A tyrosine, the only one in the site, lay on a helix of glutaredoxin near a phenylalanine and an isoleucine, amid asparagines, glutamines and lysines. This mixed surface was the target of a 92-residue helical minibinder.

Glutaredoxin sequence: MIYKLSKDNCPYCNQLEGYLKTKNMQKYNKHIVSVHKEKDPEKYNELVEKGNVLSLPVLMREDGTVLTTGFNIQQINLMLKREFGE

Starting binder sequence: SKDEAFAEEIVDDIVELAELLGMSVEQAFEILKGVVASAIKNGNLRTAFYMVKLFEEKMSGEKGFASVKKKLKEMMAEVKRAMKAAGVPEHQ

Computed backbone of the complex, before any changes:
Amino acid sequence: MIYKLSKDNCPYCNQLEGYLKTKNMQKYNKHIVSVHKEKDPEKYNELVEKGNVLSLPVLMREDGTVLTTGFNIQQINLMLKREFGE
Amino acid sequence: SKDEAFAEEIVDDIVELAELLGMSVEQAFEILKGVVASAIKNGNLRTAFYMVKLFEEKMSGEKGFASVKKKLKEMMAEVKRAMKAAGVPEHQ
């Protein structure tokens, strides 16, 4: 299980959300918990501090390990394959 | 090949994302630019080559493709120069 950090008025966050809805990527959604700054600020701030998050969106582990930042399809694809497999 | 198969997976995802979000061809091209730059930086030059080739094949019939056609040719030329400098042939 990993966390997706996002906020309002974040074009890269919207692109990541759309990418995770594609046929190839939607299988990973069961492993991803969305944490939105405006909807859950306490959990958001906890994860931002734990991961030393500087920019959005972020995919990260519960222990604070940042897997990706921003929006790059190649990086996100390869990282999710490594984390969860086929 | 593995490089071509991976490039097609990524380009297919770009095309699908553009459809889902109502992106223009220019917006899809900007996403392509990011993944091609990453592939070149990581030394995956054949992957970069196939990404550009497949994007053209899949998007050439789309409304507005003319707006990126010159930029796409310039991008392919850049990839080919990087391949030549690294000793990577276009055909395997």

All structures and outcomes described here were computed, and none was confirmed by experiment. Every replacement was made in the binder, on the running best, which at first was the starting sequence.

The interface after p.Glu9Ala and p.Gly34Tyr was predicted to be far less stable. Binder Glu9, in helix 1, had hydrogen-bonded to target Asn24 and Asn77 and formed a salt bridge with target Lys81, whereas alanine held no lasting contact. The new tyrosine in helix 2 rested against target Asn72, but binder Phe6 and Ile10 lost target Leu78 and Asn77, respectively. Removal of the carboxylate was a likely cause, although neither replacement was tested alone.

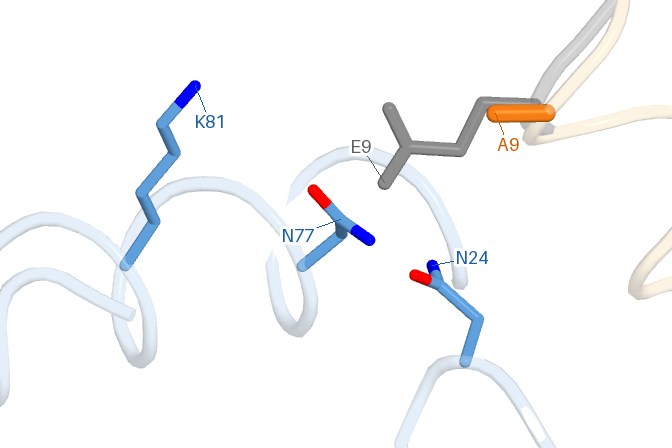
The p.Glu9Ala replacement beside target Asn24, Asn77 and Lys81, with the old side chain gray, the new one orange and target residues blue. Here and below, any dashes link polar atoms that lie close in one sampled model; some don't hold up in repeat predictions, and the text doesn't count them.

The design carrying p.Glu9Ser and p.Glu16Asp was expected to bind far more loosely than the running best. Binder Glu16, also in helix 1, had lain against target Thr22 and Lys23 and hydrogen-bonded to the latter's backbone. Both new side chains were shorter and may have lacked the reach of the glutamates, but the complex could not be modelled reliably.

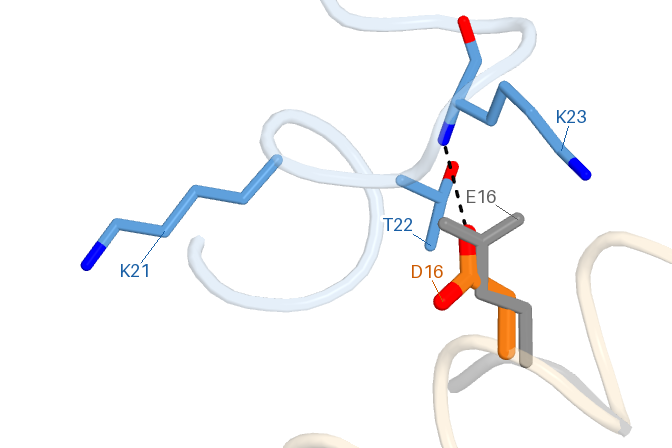
The p.Glu16Asp replacement near target Lys21, Thr22 and Lys23.

Swapping in p.Phe6Arg gave a binder predicted to be weaker. The helix 1 phenylalanine had covered target Gln74 and Leu78, and arginine instead hydrogen-bonded to target Asn77. Binder Glu9 lost its own bond to that asparagine, and binder Ile10 left target Ile73 and Asn77. The new polar contact apparently did not repay the lost packing.

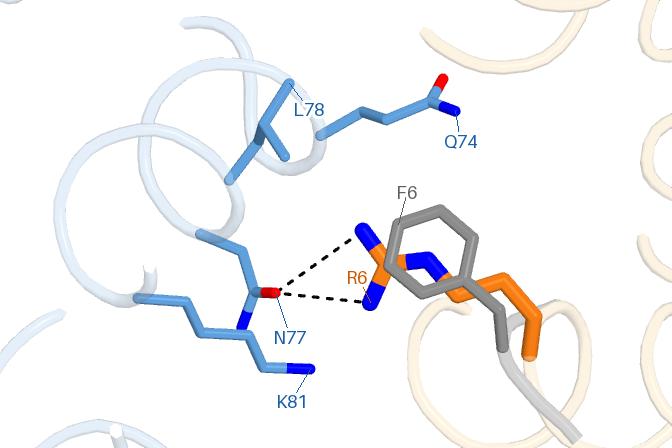
The p.Phe6Arg replacement near target Gln74, Asn77, Leu78 and Lys81.

Following p.Asp13Phe, computed binding was greatly reduced. Binder Asp13, midway along helix 1, had nestled against target Tyr19 and Asn24 and hydrogen-bonded to both. With phenylalanine, the binder had no dependable placement. A bulky ring unable to make those bonds probably suited this polar spot poorly.

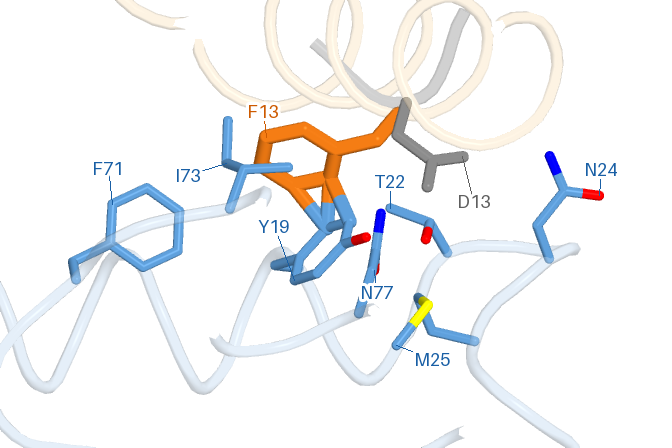
The p.Asp13Phe replacement among target residues including Tyr19, Asn24, Phe71 and Ile73.

With p.Phe6Tyr and p.Ile31Asp, the modelled interface was far less stable. Tyrosine only grazed the region around target Gln74 and Leu78, while the helix 2 aspartate still met target Ile73, as isoleucine had. Binder Glu9 lost its hydrogen bonds to target Asn24 and Asn77, and binder Met23 left target Gln15. The added hydroxyl, the charge against a nonpolar side chain, or both could have been responsible.

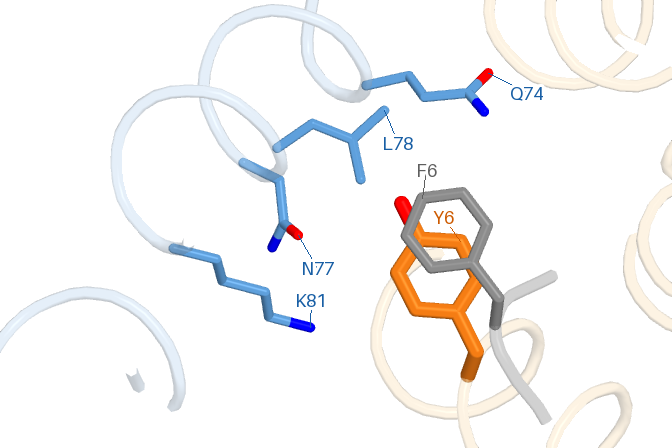
The p.Phe6Tyr replacement near target Gln74, Asn77, Leu78 and Lys81.

The p.Asn42Glu design was expected to bind more tightly, and it became the running best. In helix 2, asparagine had scarcely reached target Gln74, whereas the longer glutamate hydrogen-bonded to it. The backbone of binder Gly34 also gained a hydrogen bond to target Asn72, although binder Asp13 lost its bond to target Tyr19. Better anchoring of helix 2 plausibly outweighed that loss.

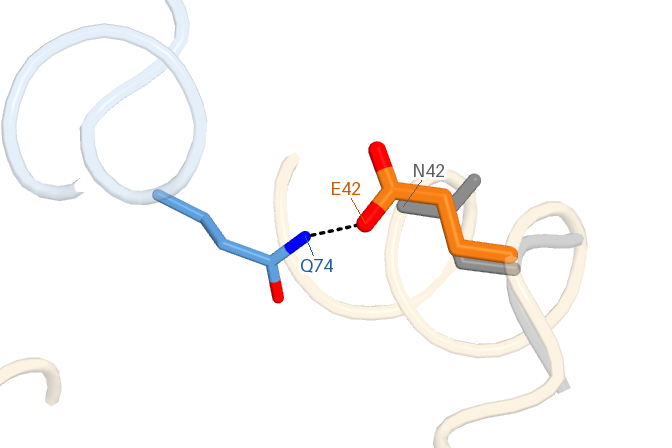
The p.Asn42Glu replacement beside target Gln74.

Introducing p.Leu17Ala and p.Leu20Glu left a binder predicted to be much weaker. In helix 1, binder Leu17 had fitted against target Gly18, Tyr19 and Phe71, and binder Leu20 against target Thr22. No trustworthy arrangement emerged for the variant. Shrinking one leucine and making the other position charged presumably removed nonpolar packing, though their separate costs were unknown.

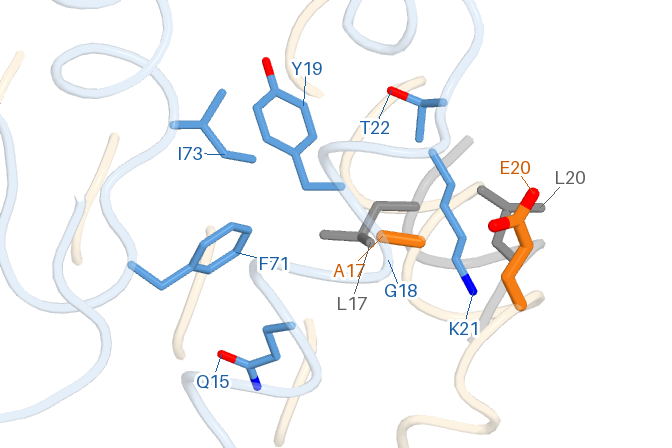
The p.Leu17Ala and p.Leu20Glu replacements among target residues including Gly18, Tyr19, Thr22 and Phe71.

After p.Glu16Asp alone, predicted binding fell sharply. Aspartate kept the contact with target Thr22 and the hydrogen bond to the backbone of target Lys23, but no longer packed against that lysine. Binder Glu9 parted from target Asn24, although binder Asp13 regained its bond to target Tyr19. Because the charge was unchanged, side-chain length appeared to matter here.

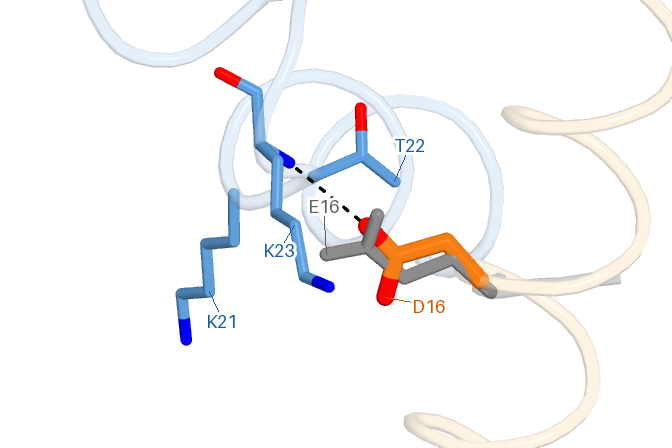
The p.Glu16Asp replacement beside target Lys21, Thr22 and Lys23.

The interface after p.Glu26Ala was computed to be about as stable as before, and the replacement was not retained. Neither side chain at this helix 2 position engaged the target steadily, so the acid probably contributed little.

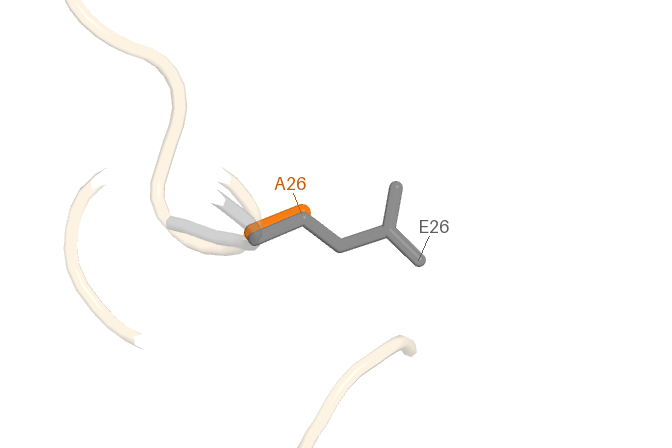
The p.Glu26Ala replacement, with no target residue near enough to draw.

The p.Gly22Lys design was predicted to bind on a par with the running best, which stayed unchanged. In the loop after helix 1, neither glycine nor lysine made a persistent target contact, which may explain why added bulk and charge were tolerated.

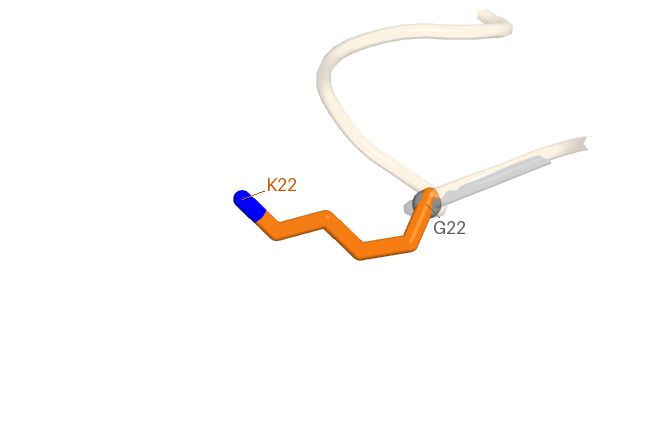
The p.Gly22Lys replacement, with no target residue in drawing range.

Swapping in p.Ala39Trp made the binder weaker in the prediction. The helix 2 alanine had only brushed target Gln74. Tryptophan packed against target Gln74 and Leu78, and binder Ser38 also met that glutamine. However, binder Phe6 lost both of those target residues, and binder Glu9 lost its hydrogen bond to target Asn24. The large ring seemed to compete for a surface that was already occupied.

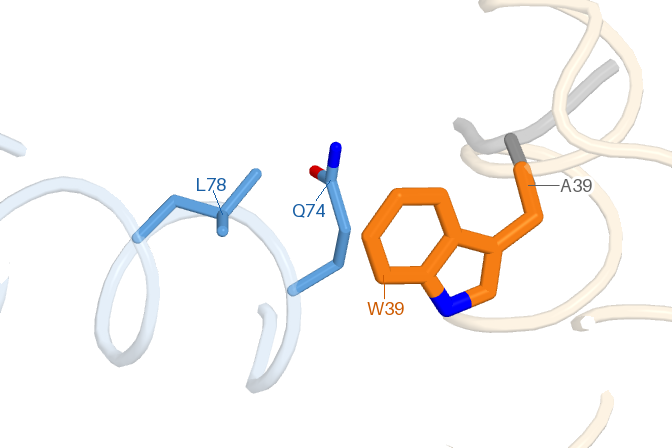
The p.Ala39Trp replacement beside target Gln74 and Leu78.

Following p.Asn44Gln and p.Met51Tyr, computed binding was enhanced, and both joined p.Asn42Glu in the running best. Binder loop position 44 had no stable target contact before or after. In helix 3, methionine had hardly touched target Gln74, whereas tyrosine lay against it and hydrogen-bonded to it, while binder Glu42 gave up its own bond there. A ring bearing a hydroxyl offers a glutamine both surface and a polar partner, a plausible explanation, although neither replacement was isolated.

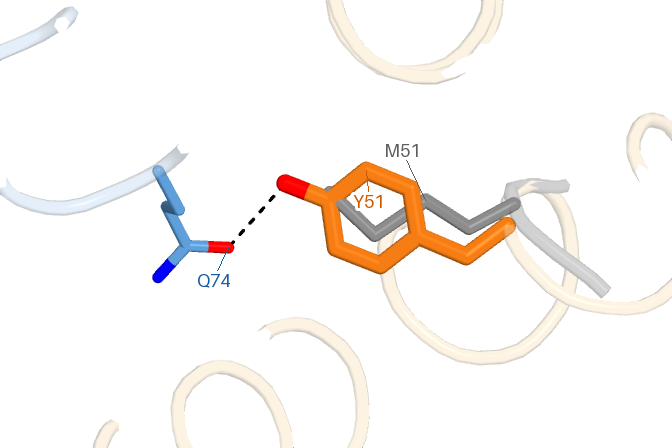
The p.Met51Tyr replacement beside target Gln74.

The interface with p.Phe6Asp and p.Ser38Asn was predicted to be much less stable. Aspartate kept none of the ring's packing on target Gln74 and Leu78. In helix 2, the serine's hydrogen bond to target Asn72 gave way to asparagine resting on target Gln74. Binder Glu9 lost its bond to target Asn77, and binder Ile31 left target Phe71 and Ile73. New contacts from binder Leu20 to target Lys21, and from the binder Val35 backbone to target Gln74, evidently did not compensate.

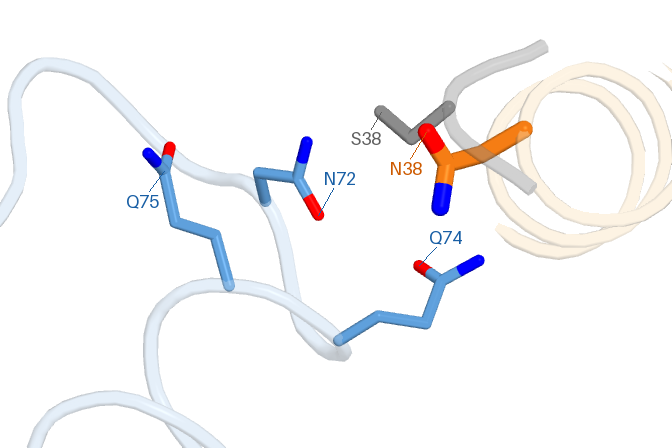
The p.Ser38Asn replacement near target Asn72, Gln74 and Gln75.

The design combining p.Glu16Trp and p.Ala39Leu was expected to bind far more loosely than the running best. It replaced the glutamate bonded to the backbone of target Lys23 and enlarged the alanine beside target Gln74. Its placement was too uncertain for new contacts to be read. Lost hydrogen bonding or crowding at either position could have contributed.

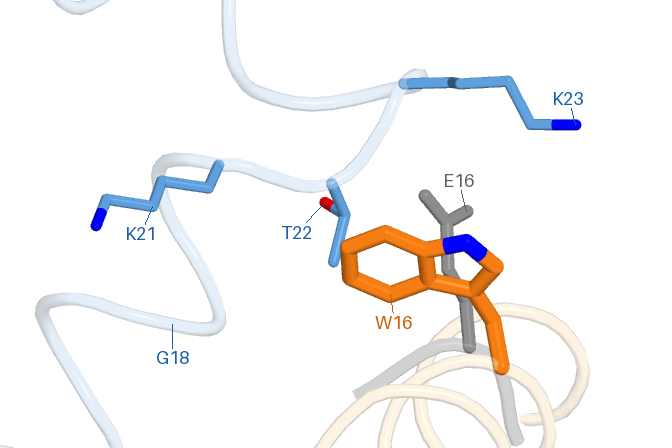
The p.Glu16Trp replacement, laid onto the earlier design's pose, near target Gly18, Lys21, Thr22 and Lys23.

Introducing p.Leu21Lys and p.Ile31Asn gave a binder predicted to be about equally good, and neither was kept. At the end of helix 1, leucine had touched target Gln15, whereas lysine hydrogen-bonded to target Asn14 and formed a salt bridge with target Glu17. The asparagine retained target Phe71, lost target Ile73 and hydrogen-bonded to target Gln15. Binder Leu20 gained target Lys21, while binder Leu17 lost target Tyr19. Polar gains may have balanced nonpolar losses.

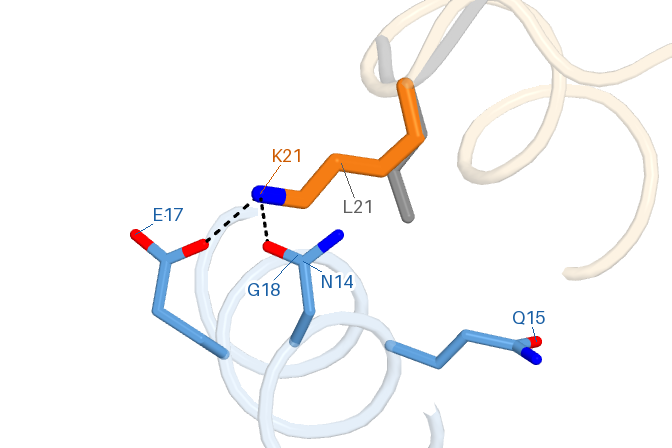
The p.Leu21Lys replacement near target Asn14, Gln15, Glu17 and Gly18.

Following p.Glu26Ala, now made on the newer running best, modelled binding was essentially unaltered. The position again had no steady target contact with either side chain, and glutamate stayed.

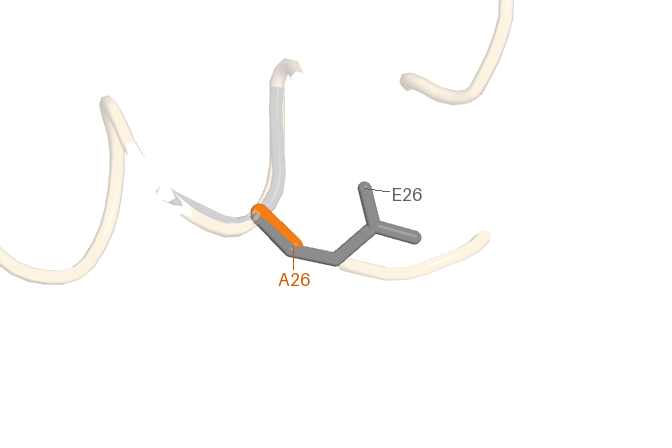
The p.Glu26Ala replacement, with no target residue close enough to show.

The interface after p.Lys71Gln and p.Val88Ile was predicted to be about as stable as before, and the pair was not carried forward. Binder position 71 lay in helix 4 and position 88 in a loop near the chain's end, and neither held a target contact in either form.

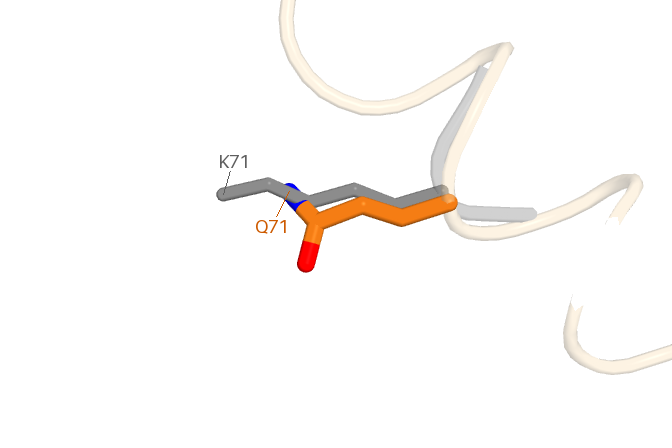
The p.Lys71Gln replacement, with no target residue near enough to draw.

The design with p.Glu16Arg and p.Ser38Thr was expected to bind more loosely than the running best. Arginine merely skimmed target Thr22 and Asn24, without the glutamate's bond to the backbone of target Lys23. Threonine preserved the hydrogen bond to target Asn72 and added contact with target Gln75. Binder Glu9 lost its packing on target Asn24, and binder Leu20 shifted from target Thr22 to Gly18. The contacts pointed toward the arginine as the cause, but threonine was not tested separately.

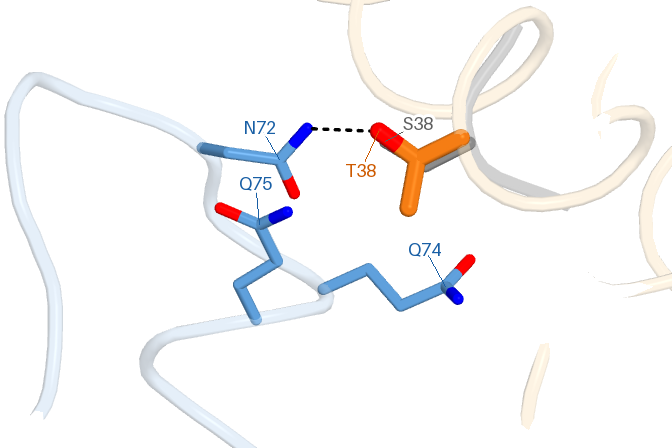
The p.Ser38Thr replacement near target Asn72, Gln74 and Gln75.

Swapping in p.Lys71Gln alone left predicted affinity about the same and the running best unchanged. Neither lysine nor glutamine engaged the target consistently, suggesting that this helix 4 charge mattered little.

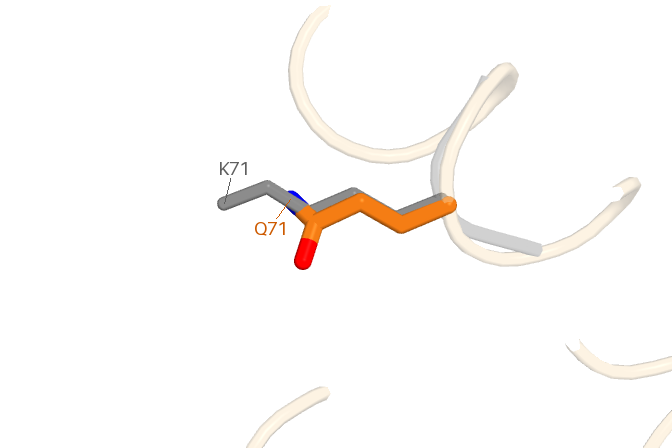
The p.Lys71Gln replacement, with no target residue in drawing range.

The best design overall carried p.Asn42Glu, p.Asn44Gln and p.Met51Tyr. It was predicted to bind far better than the starting binder, and its interface was modelled with confidence.

Final binder sequence: SKDEAFAEEIVDDIVELAELLGMSVEQAFEILKGVVASAIKEGQLRTAFYYVKLFEEKMSGEKGFASVKKKLKEMMAEVKRAMKAAGVPEHQ

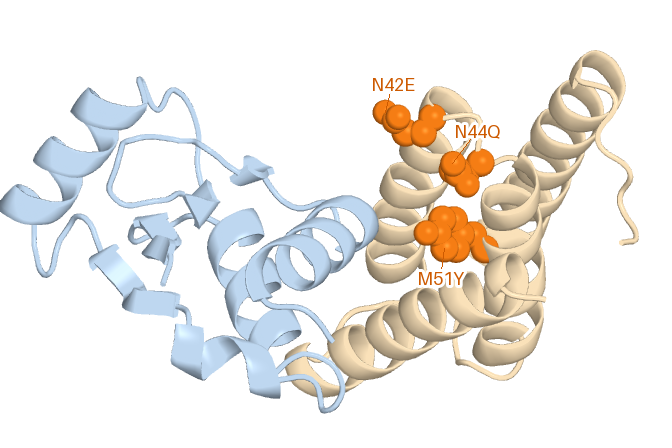
The whole final complex, with the target pale blue, the binder pale orange and the side chains that differ from the start as orange spheres.

Taken together, the predictions favored a binder whose helix 1 interleaved nonpolar and acidic side chains. On the nonpolar side, binder Phe6 covered target Gln74 and Leu78, binder Ile10 met target Ile73 and Asn77, and binder Leu17 and Leu20 lay along the target from Gly18 to Thr22. Among the acids, binder Glu9 linked target Asn24, Asn77 and Lys81, the small binder Asp13 bonded to target Asn24, and binder position 16 did best with the full length of glutamate against target Lys23. In helix 2, the favored arrangement placed binder Ile31 and Val35 on target Ile73, a small hydroxyl side chain at position 38 toward target Asn72, and alanine at 39. Both improvements brought a hydrogen-bond partner to target Gln74, first binder Glu42 and then binder Tyr51.

The predictions disfavored arginine at binder position 6, a bulky ring at 13 or 39, and a shorter acid at 16. Designs that shortened binder Glu9, replaced binder Leu17 and Leu20, or put other polar residues at position 6 also fared poorly, though always with paired replacements. Polar residues at binder positions 21 and 31 were tolerated together when both found partners, and the replacements at binder positions 22, 26, 71 and 88 made little predicted difference.